# Designing a helical minibinder against CheW

The starting design was a 69-residue minibinder modelled with its first and third helices against the chemotaxis protein CheW from Rosistilla.

Target sequence: MSKTLEPKSVVEDQQFATFYVGDVLLGIAIDRVREINRLSEITCVPHAPRHVLGVVNLRGEVVPLLDLGILLGLPSTQVGSDSKNMIVQADGQLLGLVVDRVSDILAVSHESMSSPPANVNAVDGRMIQGIHTLPDDVVILLDIDQALANSQ

Starting binder sequence: VRRYKPSEYTKKEYAQIVILQRRFNGSSPKFVKRLEEDPEYAVEVHNIFMAKLEEMLARASRKAKRASQ

A model of the two together, with the target as the first chain:
């Protein structure tokens, strides 16, 4: 039975889908992720912007696939067998964020989330909602809207 | 949105335009034949596709910028 009589929000965790771009461990709020799927053959778009890897057909929709490394100012993503396409929606547009591999779903309390410095692992702090320390790594919790706004 | 001229495309890029159009805009034999035979038409069709792509990306960016203001 959920505690409908008790304030759940006092210690309510926010869940993040976590993933790697290179050696950098990142997270996006799971409620922003529509689905995660395997990359199929990417259709090349001649002269597309640098951060656009190509497009795919997702159930009849044209979905641009974005290089998350380039969006974050990291080395470009190298598509490999573990690569995944994380589908997000921004202003009614479906977009695929291509990542090197997916990791665990993390629950992070707001109180355990640290404010970002100006940069974390070369990622601009303006794109960062917060950071969360794990025993062996640091998770950069992205503000996906800010990351998309800085796509140049 | 930048418009490209036929001279700015390689033979490989023309082939990619045809593949793209077959996958996303249908594959009527007349349409495909014209893409393959008329570089100016192929580039015009691709410029239209590029404008749609740029509009999708711009909408995603505009929402985020409004939220940050």
């Amino acid at each position: 039975m959920s505690k409908t009589l008790e304030p759940k929000s006092v210690v309510e965790d926010q869940q993040f889908a976590t993933f790697y771009v290179g050696d950098v461990l990142l997270g996006i709020a799971i409620d922003r992720v529509r689905e995660i799927n395997r990359l199929s053959e990417i259709t090349c778009v001649p002269h597309a912007p640098r951060h656009v890897l190509g497009v795919v057909n997702l159930r009849g929709e044209v979905v641009p696939l974005l290089d998350l490394g380039i969006l974050l100012g990291l080395p470009s993503t190298q598509v490999g067998s573990d690569s995944k396409n994380m589908i997000v929606q921004a202003d009614g547009q479906l977009l695929g964020l291509v990542v090197d591999r997916v990791s665990d779903i993390l629950a992070v309390s707001h109180e355990s989330m640290s404010s970002p410095p100006a940069n974390v692992n070369a990622v601009d702090g303006r794109m960062i909602q917060g950071i969360h320390t794990l025993p062996d790594d640091v998770v950069i919790l992205l503000d996906i809207d800010q990351a998309l706004a800085n796509s140049q | 949105v930048r418009r490209y001229k036929p001279s700015e495309y390689t033979k490989k890029e023309y082939a990619q335009i045809v593949i793209l159009q077959r996958r996303f805009n249908g594959s009527s034999p007349k349409f495909v034949k014209r893409l393959e035979e008329d570089p100016e038409y192929a580039v015009e069709v691709h410029n239209i596709f590029m404008a749609k792509l740029e509009e999708m990306l711009a909408r995603a960016s505009r929402k985020a910028k409004r939220a940050s203001q």

The binder's N-terminal loop and helix 1 followed the target's loop from E41 to H47, with the binder's F24 reaching the strands that carry V55 and V62. Helix 3 ran across the target's V45 and P64 toward Q93.

All structures were predictions, and computation rather than experiment decided whether a change strengthened binding, weakened it or left it alone. Each candidate was built from, and compared with, the best design so far. Replacements always refer to binder residues.

## The target loop from E41 to P49

Candidate 1 combined E13N, R23E and K65N. E13 had touched the target's P46 and hydrogen-bonded to H47, R23 had formed a salt bridge with E41 and a hydrogen bond to T43, and K65 had grazed A149. Predicted binding was much weaker, and the complex could not be modelled reliably. Placing a negative charge beside the target's E41 was a plausible cause.

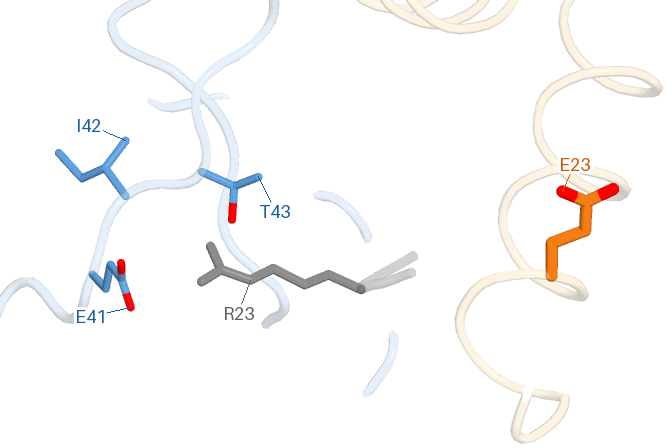
R23E, with the variant laid onto the earlier pose, near target E41, I42 and T43 (old side chain gray, new one orange, target residues blue). The close-ups each come from a single predicted structure, whose polar contacts are dashed; the description keeps to bonds found in a majority of the models.

Candidate 2 carried A42L, M50L and R62G. Of the old residues only M50 had steady target contacts, with H47 and A48. The modelled interface improved, and this became the best design so far. L50 touched only H47, while the binder's I17 now met P46 and its L57 met P49 and V52. Some contacts were lost, including E13's hydrogen bond. The helices may have settled better against the target, but no single replacement could be credited.

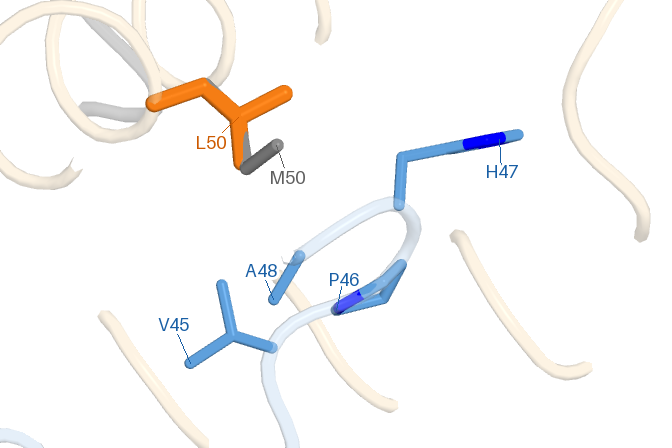
M50L beside target V45, P46, H47 and A48.

In candidate 3, I17A, L50M and E54H altered residues lying against the target's P46, H47 and P49, respectively. Predicted binding was essentially unchanged, and the replacements were not kept. A17 only brushed P46, M50 again reached A48 as well as H47, and H54 still met P49. These positions seemed to allow some latitude.

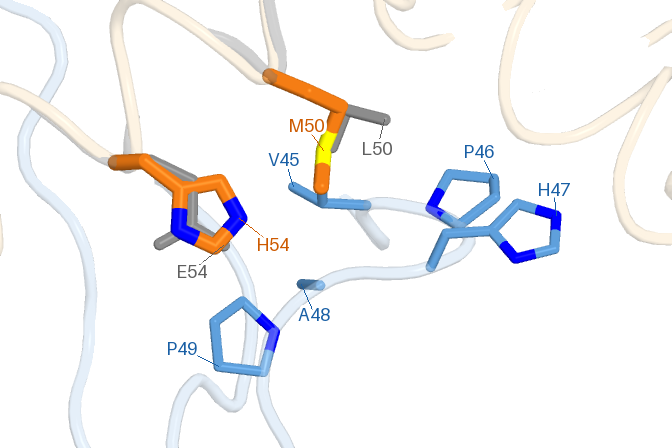
L50M and E54H along the target loop from V45 to P49.

## The two ends of the interface

Candidate 4 brought together R23H, F24L and A60E. R23 had paired with the target's E41 and T43, F24 had covered T43, V55, V56, N57 and V62, and A60 had rested on L95. The combination was computed to be highly unfavorable. H23 hydrogen-bonded to T43 and N57 but made no salt bridge, L24 reached only V55 and V62, and E60 sat near the target's acidic D91 and D145. Lost charge pairing, reduced coverage and repulsion could each have contributed.

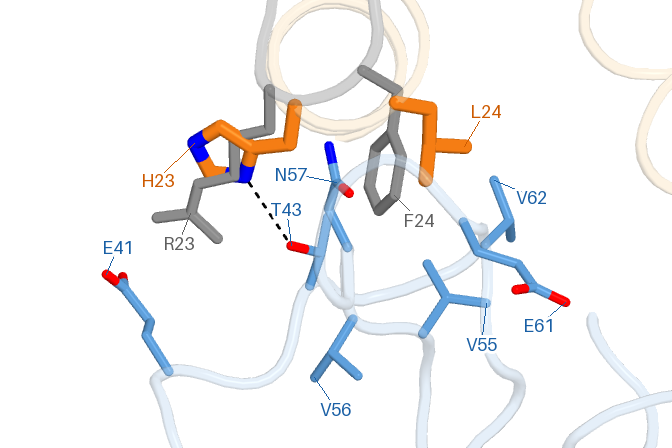
F24L and R23H among target E41, T43, V55, V56, N57 and V62.

Candidate 5 introduced Y4H, R23N and S61W. Y4 had leaned on the target's H47, R23 had engaged E41 and T43, and S61 had skimmed L148, A149 and S151. It was predicted to bind more weakly. H4 kept the H47 contact, and W61 spread over H51, L148 and A149, hydrogen-bonding to the L148 backbone and S151. N23 retained a hydrogen bond to T43 but could not form the salt bridge, a loss that the tryptophan's new contacts apparently did not repay.

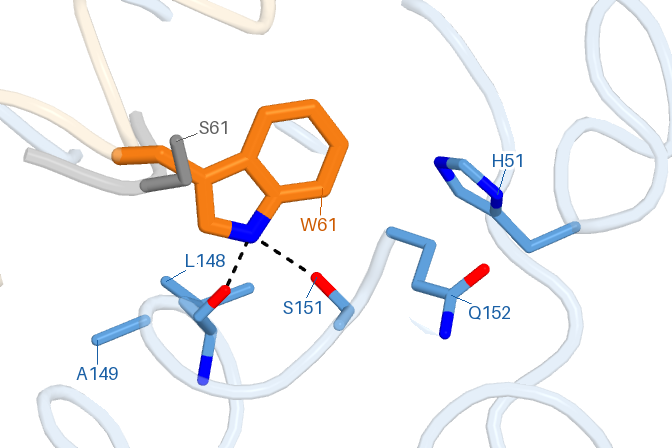
S61W next to target H51, L148, A149 and S151.

## Around the target's P64 and P46

Candidate 6 made L53A, M56L and L57I in helix 3. L53 had sat against the target's P64, M56 against P64 and Q93, and L57 against P49 and V52. The modelled interface deteriorated sharply, leaving no dependable placement for the binder. All the new residues were hydrophobic, so size and shape probably mattered: alanine removes bulk, while leucine and isoleucine branch differently from the residues they replaced.

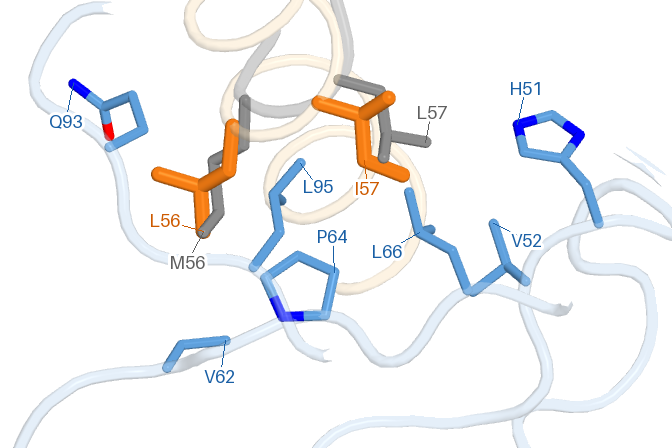
L57I and M56L near target V52, P64, L66, Q93 and L95.

Candidate 7 had L20F, L53M and M56Q. L20 had covered the target's T43 and V45, L53 had met P64, and M56 had met both P64 and Q93. Predicted binding was far weaker. F20 traded V45 for V55, M53 left P64 for A48, and Q56 kept its neighbors while adding a hydrogen bond to the L94 backbone. The binder's F49 and L57 also lost contacts, suggesting that the hydrophobic face no longer fitted as well.

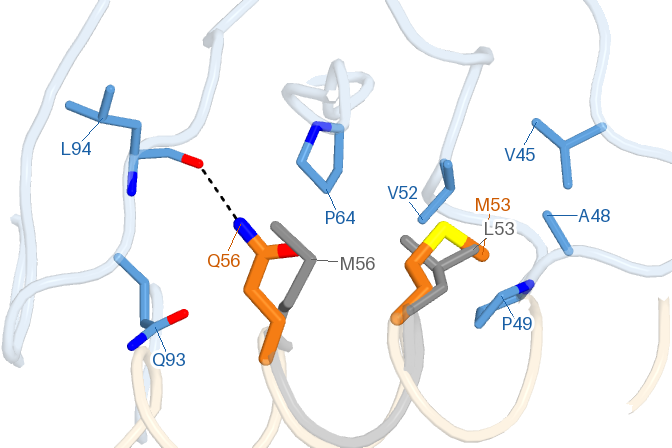
L53M and M56Q near target A48, P64, Q93 and L94.

Candidate 8 joined E13V, H46E and M56H. E13 had touched the target's P46, the binder's H46 had hydrogen-bonded to that proline's backbone, and M56 had lain across P64 and Q93. These replacements were computed to be very unfavorable, and the binder's position became uncertain. A charged glutamate cannot donate a hydrogen bond to a backbone carbonyl, and histidine is stiffer and more polar than methionine; either might have hurt.

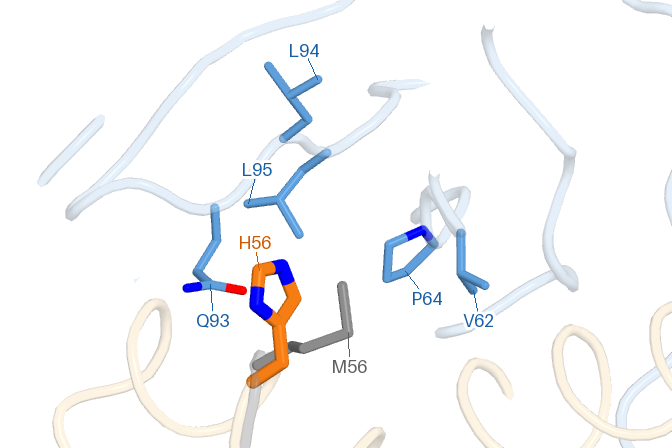
M56H, with the variant laid onto the earlier pose, near target V62, P64, Q93, L94 and L95.

## The margins of the site

Candidate 9 consisted of V1P, Y14M and I17A. V1 and Y14 had no lasting target contact, and I17 had rested on P46. It was predicted to bind more tightly and became the best design so far. P1 and M14 stayed clear of the target, and A17 scarcely reached P46. Elsewhere, the binder's H46 regained close contact with P46, and R59 formed a salt bridge with the target's D91. The smaller alanine may have made room for H46, but that contact had also returned with I17A in candidate 3 without a net gain, so the cause remained unclear.

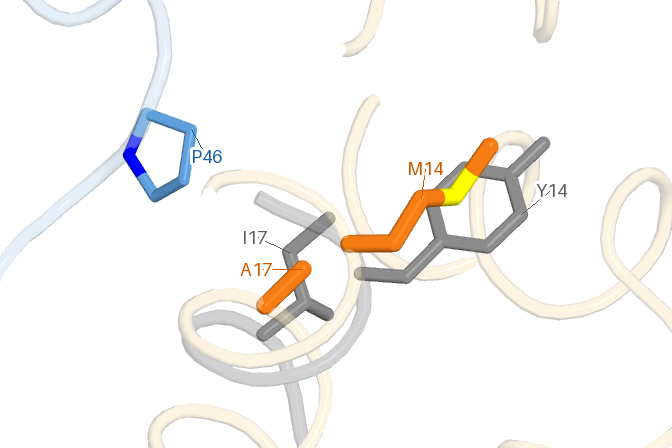
I17A and Y14M, shown with target P46.

Candidate 10 contained K30A, K63Q and S68N. K63 had lightly touched the target's A149 and S151, while K30 and S68 had no regular partner. Predicted binding held level, and the replacements were not carried forward. None of the new residues engaged the target steadily, consistent with peripheral positions. The binder's L57 lost P49 and V52 without evident cost.

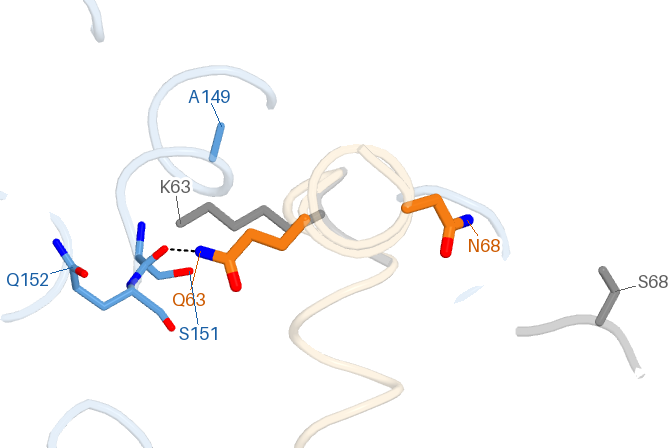
K63Q and S68N near target A149, S151 and Q152.

## Helix 3 and its target neighbors

Candidate 11 combined H46Y, L57V and R59S. H46 had met the target's V45 and P46, L57 had met P49 and V52, and R59 had touched Q93 and held D91 by a salt bridge and a backbone hydrogen bond. The modelled interface deteriorated greatly. Y46 preserved the hydrogen bond to the P46 backbone, V57 moved to P64 and L66, and S59 hardly reached D91 or Q93. The unaltered R23 also lost its salt bridge with E41, so the damage seemed to extend to helix 1.

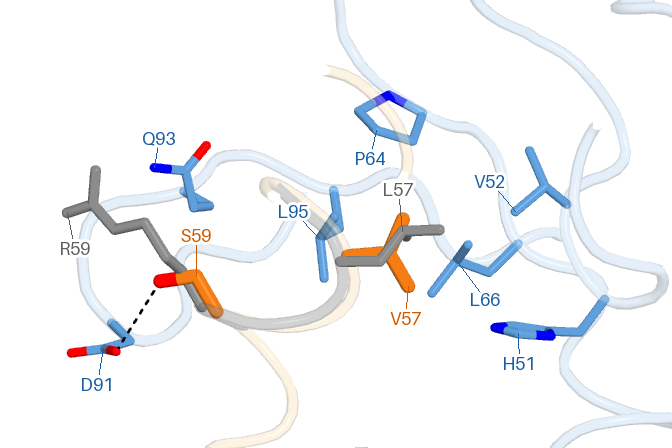
L57V and R59S near target V52, P64, L66, D91 and Q93.

Candidate 12 made E13Q, L53A and K63F. E13 had bordered the target's P46, L53 had covered P64, and K63 had grazed A149 and S151. Predicted binding was much weaker, with no trustworthy model of the complex. As in candidate 6, shrinking L53 may have left a gap over P64, though it was never tested alone.

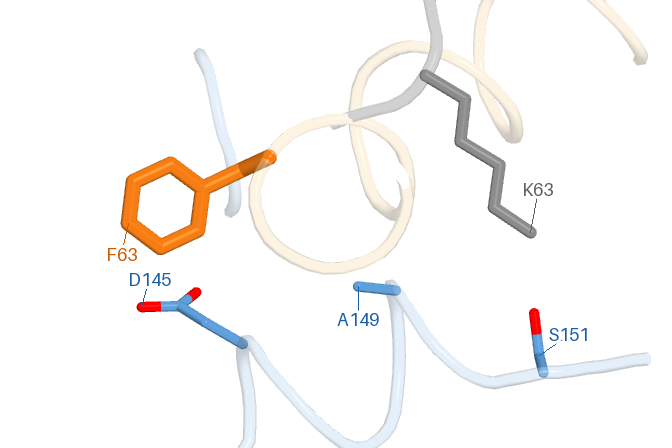
K63F, with the variant laid onto the earlier pose, near target D145, A149 and S151.

Candidate 13 carried Y4N, L50N and M56A. Y4 and L50 had both contacted the target's H47, and M56 had spanned P64 and Q93. It was predicted to bind far more weakly. Neither asparagine held the target, A56 kept only P64, and the binder shifted. Its E8 and Y9 also let go of H47, while F24 and N25 gained hydrogen bonds to N57. Removing the nonpolar surface around H47 probably released that side of the interface.

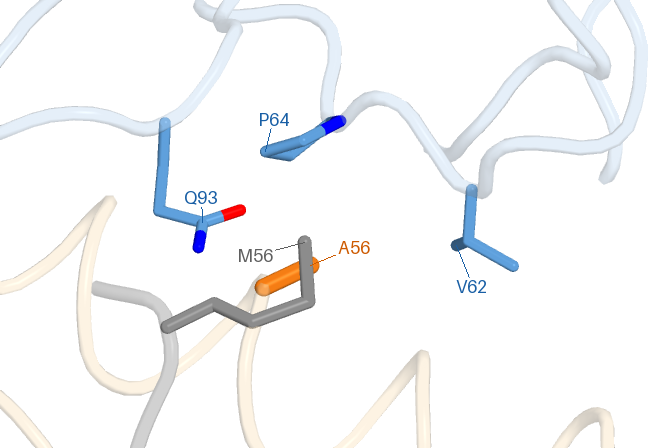
M56A beside target V62, P64 and Q93.

## The target's strands and adjoining loop

Candidate 14 introduced E8R, Y9F and F24Y. E8 had made a backbone hydrogen bond to the target's H47, Y9 had lain against H47, and F24 had covered T43, V55, V56, N57 and V62. The set was computed to be about neutral and was not kept. R8 preserved the hydrogen bond, which needs no particular side chain, and F9 touched P46 and H47. Y24 kept the phenylalanine's contacts and added a hydrogen bond to the N57 backbone, although R59 lost its salt bridge with D91. Retaining the aromatic rings likely preserved the fit.

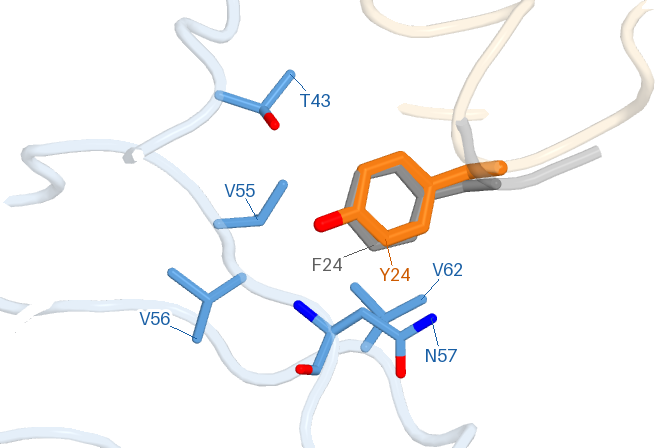
F24Y against target T43, V55, V56, N57 and V62.

In candidate 15, Q16V, L53Y and A60V replaced residues that had touched the target's C44 and P46, P64, and L95, respectively. The modelled interface deteriorated severely, and no convincing arrangement emerged. Tyrosine may have been too bulky for a site shaped to leucine, and the two valines are also poorer helix formers than their predecessors.

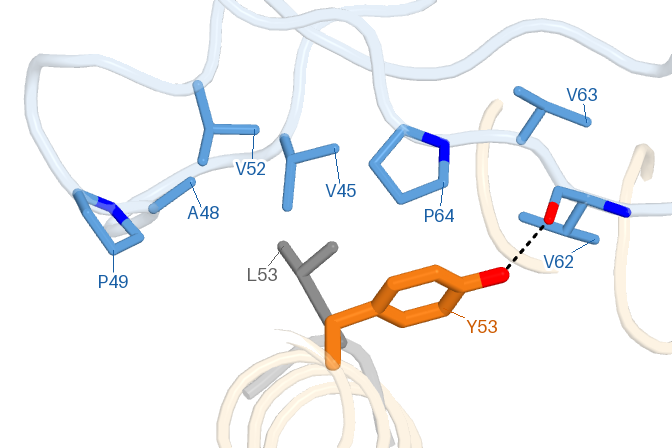
L53Y among target V45, A48, P49, V52, V62 and P64.

## Helix 1 along the target loop

Candidate 16 had E13V, R23F and L50M. E13 had met the target's P46, R23 had bonded to E41 and T43, and L50 had met H47. Predicted binding was far weaker, and the binder could not be placed with any assurance. Methionine at position 50 had been tolerated in candidate 3, so suspicion fell on the other replacements, especially a phenylalanine unable to make arginine's polar bonds.

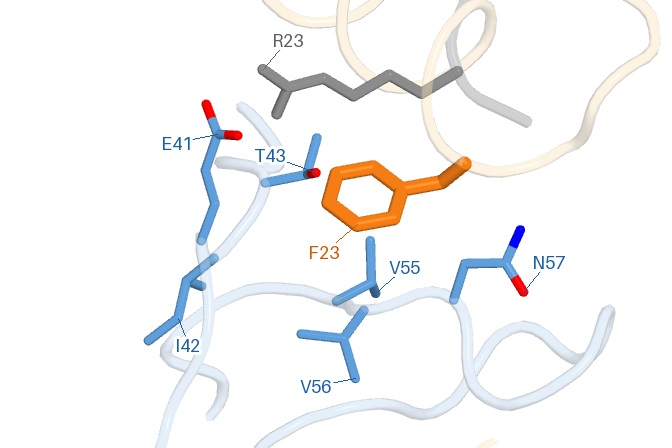
R23F, with the variant laid onto the earlier pose, near target E41, T43, V55 and N57.

Candidate 17 combined L20K, R23N and E54D. L20 had covered the target's T43 and V45, R23 had engaged E41 and T43, and E54 had touched P49. It was predicted to bind much more weakly. K20 took over the salt bridge with E41 and kept T43 but gave up V45. N23 only brushed N57, D54 lost steady contact, and R59 lost its salt bridge. A positive charge near E41 thus seemed insufficient without the surrounding hydrophobic fit.

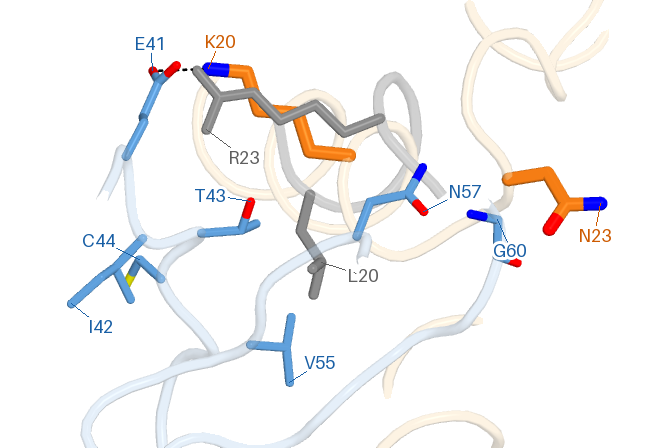
L20K and R23N near target E41, T43, V55 and N57.

Candidate 18 made E13D, A17M and S61N. E13 had touched the target's P46, A17 had just reached it, and S61 had skimmed L148 and A149. The replacements were computed to be unfavorable. D13 and M17 both met P46, and N61 met A149, but the binder's H46 lost close contact with P46, and R23 and E54 loosened from E41 and P49. Methionine may have crowded H46, as isoleucine had seemed to.

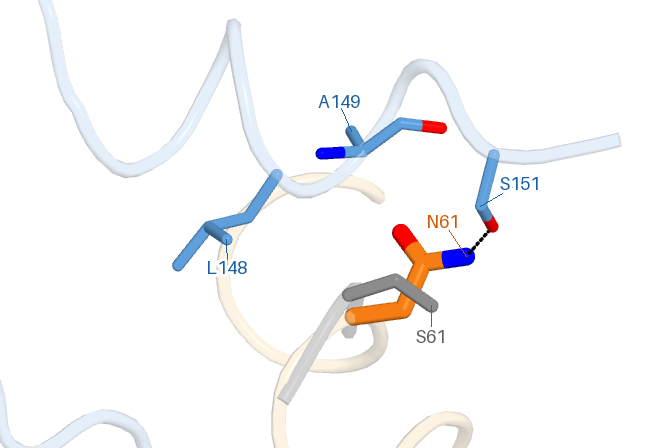
S61N beside target L148, A149 and S151.

## What this target wants from a binder

The best design overall was candidate 9, which carried V1P, Y14M, I17A, A42L, M50L and R62G. It was predicted to bind more tightly than the starting design, with a confidently modelled interface.

Final binder sequence: PRRYKPSEYTKKEMAQAVILQRRFNGSSPKFVKRLEEDPEYLVEVHNIFLAKLEEMLARASGKAKRASQ

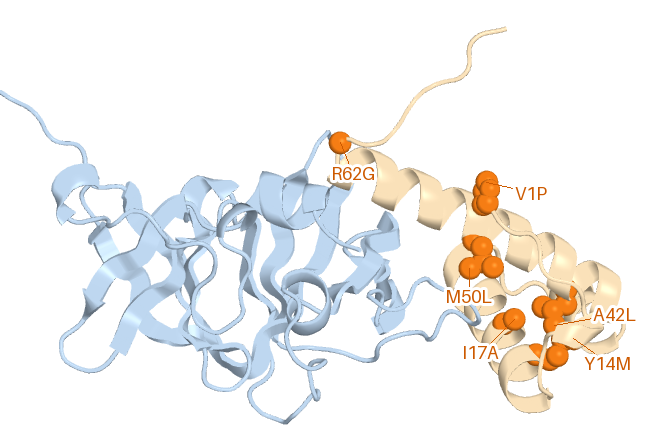
The final complex, with the target pale blue, the binder pale orange and the side chains that differ from the start as orange spheres.

Because replacements came in groups, the preferences of individual positions remained inferences. The predictions favored a closely fitted hydrophobic face on the binder: L20 over the target's T43 and V45, phenylalanine or tyrosine at 24 and F49 over V55 and V62, L53 and M56 at P64, and L57 near P49 and V52. Around the target's P46 and H47, they favored aromatic rings at binder positions 4 and 9, leucine or methionine at 50, a small residue at 17, and keeping E13, Q16 and H46.

Among polar contacts, the predictions most consistently favored the binder's R23 paired with the target's E41 and T43; every candidate that replaced it had weaker predicted binding. The pairing of R59 with the target's D91 appeared helpful but dispensable.

The predictions argued against reshaping binder positions 53, 56 and 57, stripping nonpolar contact from around the target's H47, and placing acidic side chains near its E41, D91 or D145. Extra contacts at the rim, such as those from binder position 61, did not appear to compensate for disturbing the rest of the interface.